Fitting a nanobody to the YtrA repressor

A surface crowded with both positive and negative side chains is awkward to bind: charged groups are comfortable in water, and a binder that covers them must offer something in return. The target, the bacterial HTH-type transcriptional repressor YtrA, poses this problem on a mostly helical site where charges lie among nonpolar residues. Every structure and outcome here is a computed prediction, with no binding measurement behind it.

Target sequence: MKIKFSEKYPIYIQIINIIKKDIVLGKLKEGDKLSSVREFSGKLKVNPNTVQRAYQELEREGITYTQRGMGTFVKEDNEMVSQLKFEMSKEVITTFINEMKDLGFKKEEIKDILLKVLEKEEV

Starting nanobody: EVQLVESGGGLVQPGRSLTLSCAASGFTFSNSYMGWYRQAPGKQRELVAAIFLGLTRYADSVKGRFTISRDNAKNSIYLQMNSLRPEDTALYYCAAVPGSTFYYYWGQGTQVTVSS

Structure prediction before any mutation:
């Protein structure tokens, strides 16, 4: 696994987003055990403390839970994937809307264009 | 500096209503992802409701009872909590993810206690 980290955000935040994306895409399923801090830090070639910080924040956000002596697991919550999709789409939506407005499109024009594209793309 | 200040918590009887408020400052409010989370003692923090550009999401346990709203003129979000139950007892946090960032800012929390 080769991960190229951006300098725009702290590395532990980028690790959080990698794990959230894996959950959204189904690479990590509800109840799955996350790699240990040591294993994952080795894969990512980052300081173990950085991975530990990322795991702590995921648990604080209610995305994972820890069983003492067993490890860290993806929370079993059938609403979580939908919530993560909504949360992670924020940047894409904001960028899209801002760029369309910069081109001079009005709100209703943006809506009409999206509806037409979606009808043709069979999403 | 980003600042989130919750208010409106308290002790209420089951079946009653309560409105939480969160005043925000230090970031561009109108394009931020905002939400209410709660944490009961010994439990994980969980999402209650979220709002982004007028789109809302709710935890299943509160759908139909709680309503999140946003007032861009007052830089505030609200949580209207109706038909409160003892299991809604928790410390309620306001959260914000400003603009294109991924970093969560949290308020100090406001306690809601639902008890006979």
């Amino acid at each position: 696994m080769k991960i190229k980290f951006s300098e725009k955000y702290p590395i532990y935040i980028q690790i959080i987003n990698i794990i959230k994306k894996d959950i959204v895409l189904g690479k990590l399923k509800e109840g799955d055990k996350l790699s240990s801090v040591r294993e994952f830090s080795g894969k990512l070639k980052v300081n173990p403390n950085t991975v530990q910080r990322a795991y702590q924040e995921l648990e604080r956000e209610g995305i994972t839970y820890t069983q003492r002596g067993m490890g860290t697991f993806v929370k079993e919550d059938n609403e979580m994937v939908s919530q993560l999709k909504f949360e992670m789409s924020k940047e894409v939506i904001t960028t899209f809307i801002n760029e369309m407005k910069d081109l001079g499109f009005k709100k209703e024009e943006i809506k009409d264009i999206l509806l037409k594209v979606l009808e043709k793309e069979e999403v | 500096e980003v600042q989130l200040v919750e208010s409106g918590g308290g002790l209420v009887q089951p079946g009653r209503s309560l409105t939480l408020s969160c005043a925000a400052s230090g970031f561009t409010f109108s394009n931020s992802y905002m939400g209410w989370y709660r944490q009961a003692p010994g439990k994980q923090r969980e999402l209650v409701a979220a709002i982004f550009l007028g789109l809302t999401r709710y935890a299943d346990s509160v759908k139909g009872r709680f309503t999140i709203s946003r007032d861009n003129a007052k830089n505030s979000i609200y949580l209207q909590m109706n038909s409160l139950r003892p299991e809604d007892t928790a410390l309620y946090y306001c959260a914000a993810v400003p603009g294109s960032t991924f970093y969560y800012y949290w308020g100090q929390g406001t306690q809601v206690t639902v008890s006979s």

Residues are numbered sequentially along each chain, not by an antibody scheme. Every swap is made in the incumbent, the best nanobody so far. Initially that is the starting sequence, which has no reliable placement on the target.

Q: What does A50→R/Y103→V/Y104→V do?

A: Predicted affinity decreases. The swaps put a long, positive side chain in CDR2 and replace two CDR3 rings with small branched groups. Neither version docks convincingly, so contacts cannot explain the loss.

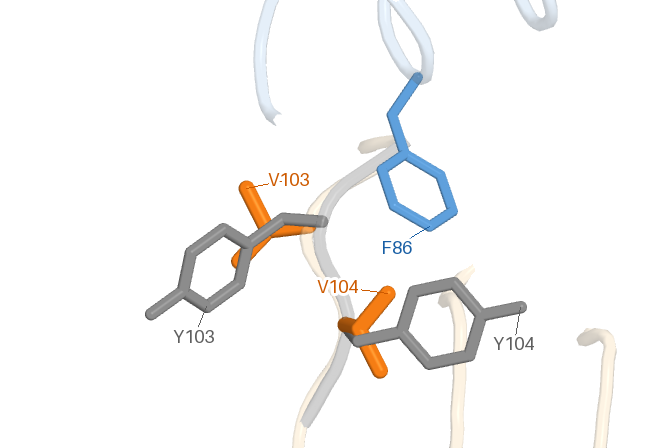
Y103→V and Y104→V are overlaid near target F86, with old side chains gray, new ones orange and target residues blue. Dashes in these pictures mark polar contacts in a single prediction; the discussion ignores those that don't recur across predictions.

Q: How does F52→E/R57→F/G99→Q fare?

A: It is predicted to bind worse. CDR2 becomes more negative and CDR3 gives up a flexible glycine, but the placement stays uncertain and no single swap can be blamed.

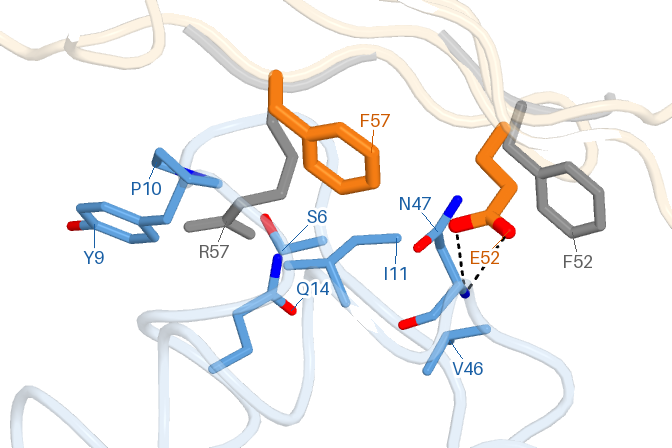
F52→E and R57→F are overlaid near target Y9, P10, I11 and Q14.

Q: What about F52→Q alone?

A: This swap is predicted to be harmful. A polar amide replaces an aromatic ring in CDR2, removing nonpolar surface, though there are no trustworthy contacts to interpret.

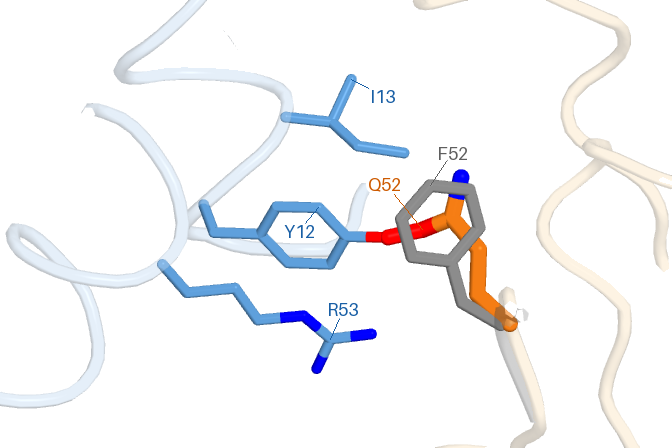
F52→Q is overlaid near target Y12, I13 and R53.

Q: What follows from S100→Y?

A: The design is expected to be a weaker binder. A bulky ring in place of this small CDR3 serine leaves the binding position unresolved, and the cause with it.

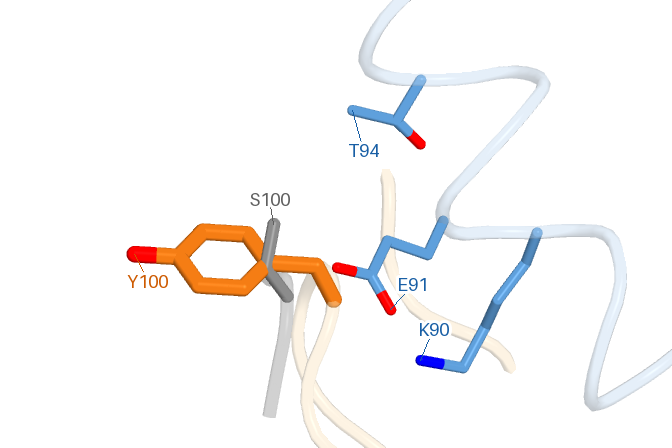
S100→Y is shown with target K90, E91 and T94.

Q: And L55→Y?

A: Predicted affinity decreases, so the starting nanobody remains the incumbent. This CDR2 side chain becomes larger and gains a hydroxyl, again without a dependable structure to explain the result.

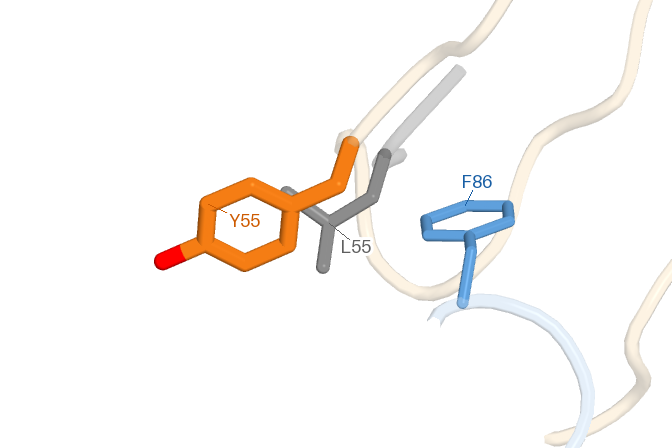
L55→Y is shown beside target F86.

Q: What does Y104→K do?

A: Predicted affinity increases greatly, and this design becomes the incumbent. The nanobody now takes a well-defined position, with K104 in CDR3 resting against target E61 and forming salt bridges to target E61 and E87. Lysine's flexible chain carries a positive charge to these acids, which neither tyrosine nor the earlier valine can do. That pairing probably outweighs repulsion from the nearby target K20.

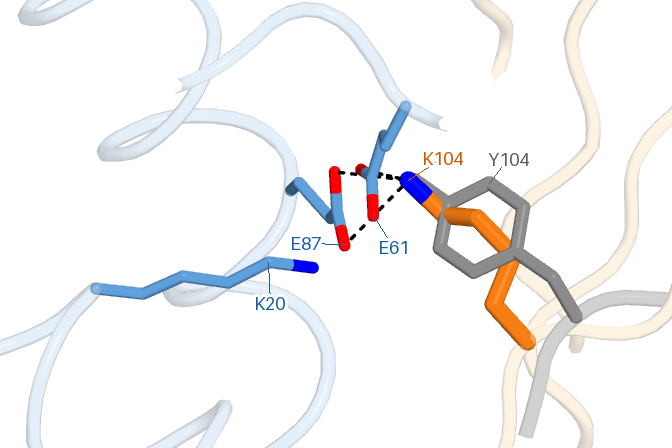
Y104→K is shown with target K20, E61 and E87.

Q: How does Y33→N fare?

A: It is predicted to bind worse. In CDR1, Y33 lies against target F86, E87 and K90, whereas the shorter asparagine misses K90. Other contacts shift too: binder F52 leaves target I93, and binder R57 moves its hydrogen bond from target S82 to Q83. The broad ring seems to help seat the nanobody on this helix.

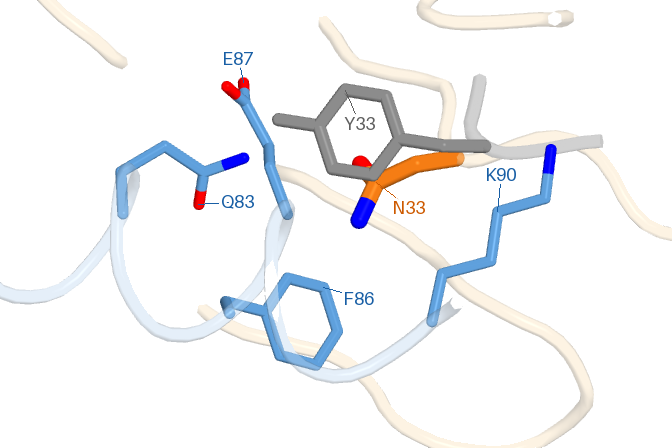
Y33→N is shown with target Q83, F86, E87 and K90.

Q: What happens with Y103→I?

A: The swap is predicted to be harmless but brings no gain, so the incumbent stays. The CDR3 tyrosine touches target Y9, P10 and I13, while isoleucine keeps only I13. The ring's extra reach apparently adds little.

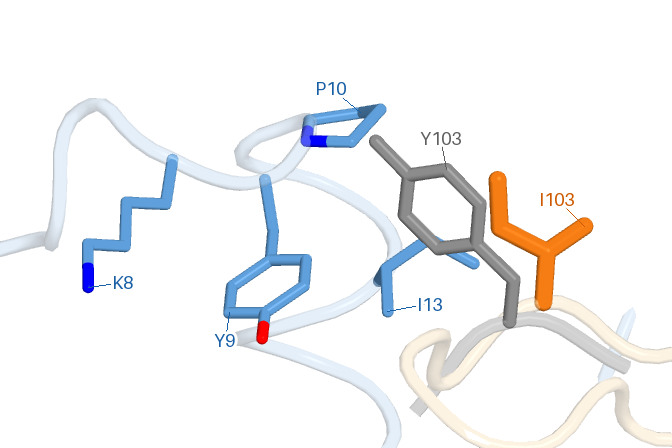
Y103→I is shown with target Y9, P10 and I13.

Q: What about G99→I?

A: Predicted affinity decreases sharply. Isoleucine gains contact with target T94, but this CDR3 position loses its backbone hydrogen bond to target K90, and binder R57 no longer lies against target S82. Glycine permits backbone shapes that a branched residue resists, so the swap may distort the loop.

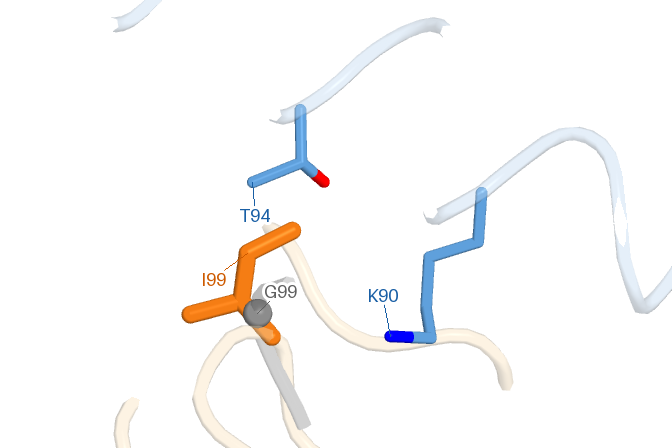
G99→I is shown with target K90 and T94.

Q: What comes of L55→N/Y58→F/V97→A?

A: This is expected to be a much weaker binder. In the incumbent, L55 and Y58 of CDR2 respectively cover target F86 and graze target E79, while V97 of CDR3 leans on target K90. The variant has no reliable placement. Lost nonpolar contact at 55 and 97 is a plausible cause, but the swaps cannot be separated.

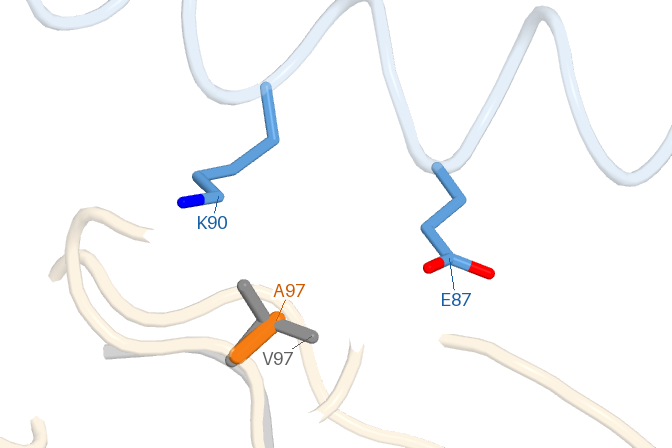
V97→A is overlaid near target E87 and K90.

Q: How does F52→S/T101→S/Y103→F compare?

A: It is predicted to bind far worse. Before the swaps, binder F52 sits against target F86, K90 and I93, binder T101 touches target Y9 and makes a backbone hydrogen bond to K90, and binder Y103 covers target Y9, P10 and I13. Afterwards the docking is uncertain. Since position 103 tolerates isoleucine, losing the F52 ring is a likelier cause, though T101→S may contribute.

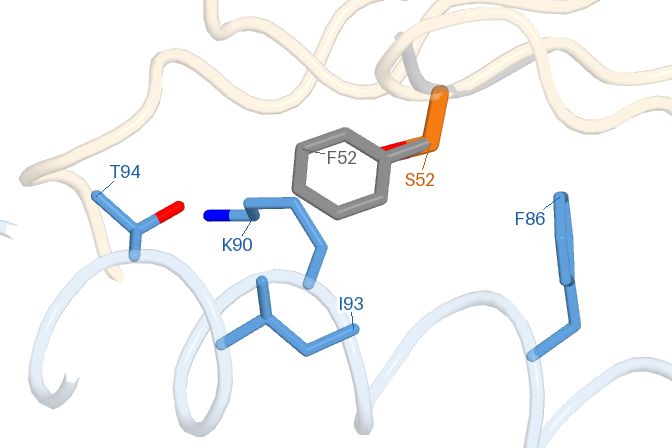
F52→S is overlaid near target F86, K90, I93 and T94.

Q: And Y33→N/F52→V/G99→Y?

A: The combination is predicted to be very harmful, and the defined binding position disappears. It removes two rings that cover target F86 and K90, and enlarges the glycine whose backbone bonds to K90. The result agrees with the single swaps at these positions, without revealing each one's share.

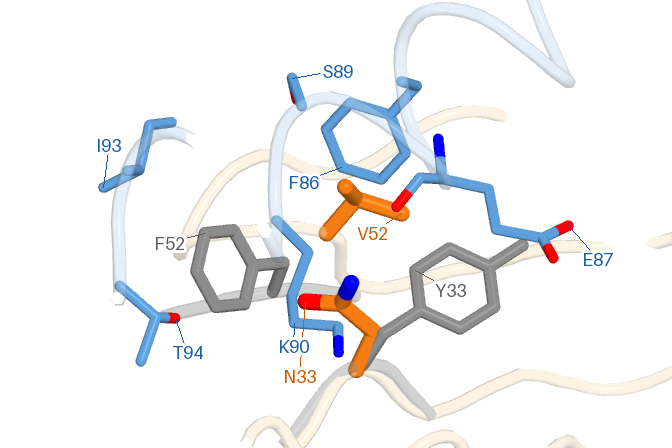
F52→V and Y33→N are overlaid near target F86, E87, K90 and I93.

Q: What happens with I51→M/R57→Y/S100→H?

A: Predicted affinity increases, and all three swaps join K104 in the new incumbent. In CDR2, methionine only brushes target F86, as isoleucine does. Y57 keeps arginine's hydrogen bond to target S82 and its contact with S82, Q83 and F86, now through an uncharged ring. In CDR3, position 100 trades contact with target T94 for backbone and side-chain hydrogen bonds to target E91.

Binder F52 also gains contact with target S89, and binder L53 with target T94. Binder G99 loses its bond to target K90, which suggests that this bond is dispensable. This design alone cannot assign the credit.

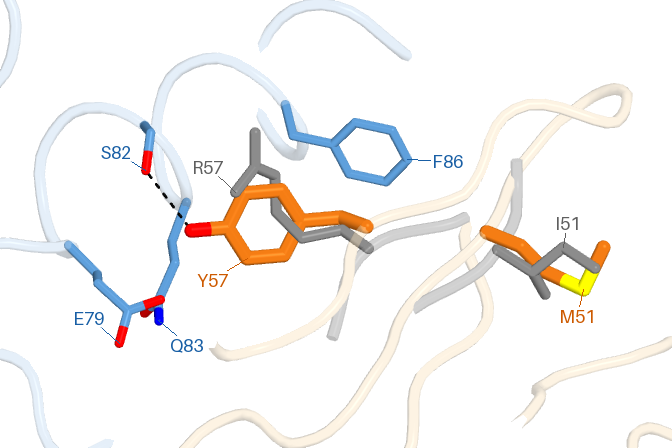
R57→Y and I51→M are shown with target E79, S82, Q83 and F86.

Q: What does the reversal H100→S do?

A: Predicted affinity is essentially unchanged, and the incumbent keeps H100. Serine makes no lasting target contact, so the bonds to target E91 vanish. Binder L53 also leaves target T94, while binder V97 gains a backbone hydrogen bond to target K90. The preceding gain therefore probably comes from I51→M, R57→Y or both, with Y57 the more closely engaged.

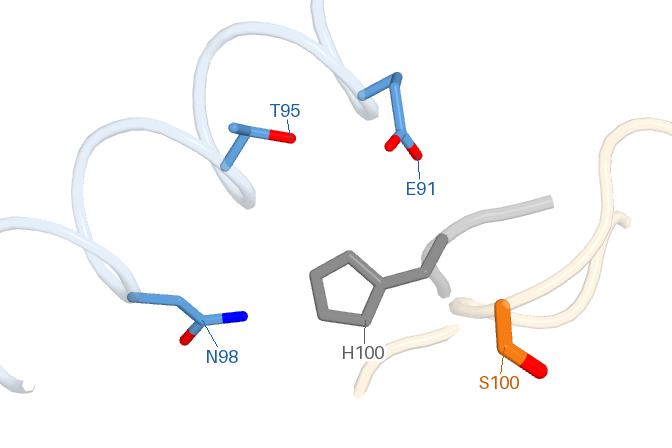
H100→S is shown with target E91, T95 and N98.

Q: What about N31→H?

A: It is predicted to bind about equally well and is not carried forward. Either residue at this CDR1 position only skims target K90 and T94, probably too lightly to matter.

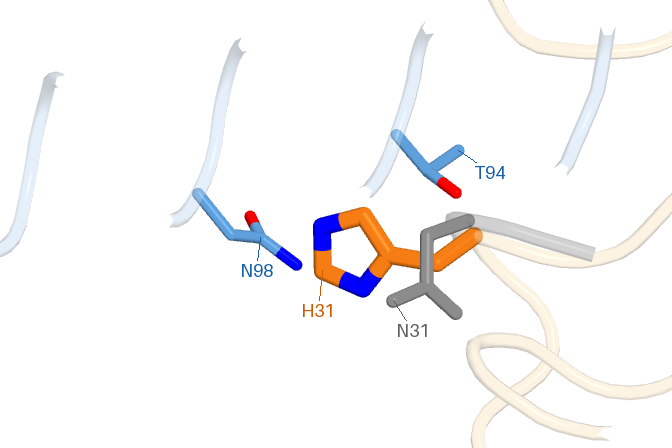
N31→H is shown with target T94 and N98.

Q: How does V97→L fare?

A: The swap is predicted to be neutral, so the incumbent stays. Valine rests on target K90, whereas the longer leucine reaches target E87 and bonds to K90 through the backbone. Binder G99 regains its bond to K90, but binder L53 loses target T94 and binder H100 loses its backbone bond to target E91. These changes may simply cancel.

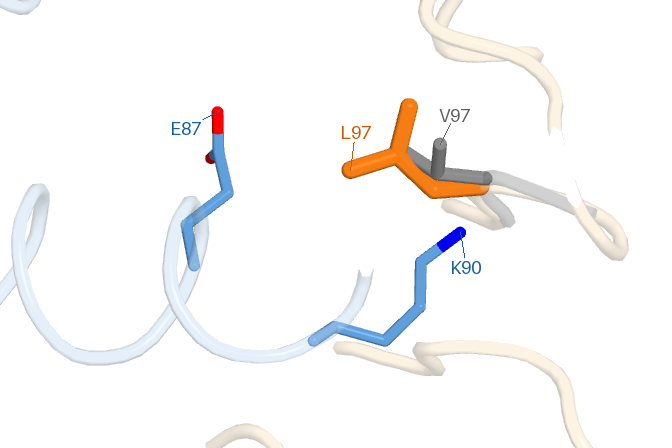
V97→L is shown with target E87 and K90.

The best design overall carries I51→M/R57→Y/S100→H/Y104→K. It has a confidently modelled interface and is predicted to bind far better than the starting nanobody.

Final sequence: EVQLVESGGGLVQPGRSLTLSCAASGFTFSNSYMGWYRQAPGKQRELVAAMFLGLTYYADSVKGRFTISRDNAKNSIYLQMNSLRPEDTALYYCAAVPGHTFYKYWGQGTQVTVSS

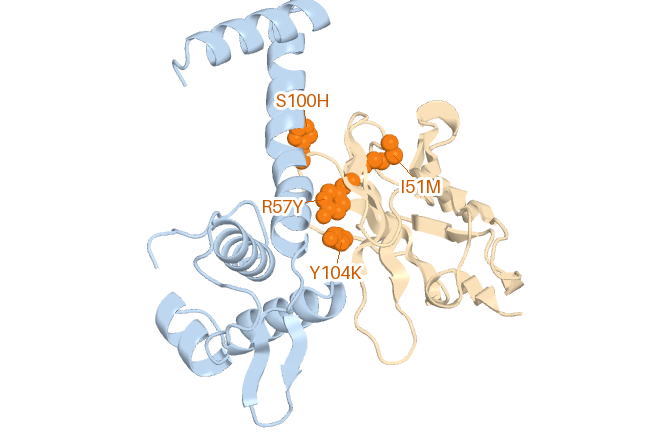
The whole final complex is shown with the target pale blue, the binder pale orange and side chains that differ from the start as orange spheres.

The predictions favor, above all, a positive side chain at binder position 104, where lysine pairs with target E61 and E87. They also favor aromatic and nonpolar cover over the target helix around F86 and K90: rings at binder 33 and 52, probably supported by L55 and an aliphatic residue at 97. Tyrosine at 57 with methionine at 51 appears helpful, though the two are never tested apart.

Binder positions 31, 100 and 103 look more forgiving once the nanobody is seated, and extra contacts there need not raise predicted affinity. The predictions argue against bulk in place of G99, against small or polar replacements for Y33 and F52, and against leaving the target's acidic pair without a positive partner.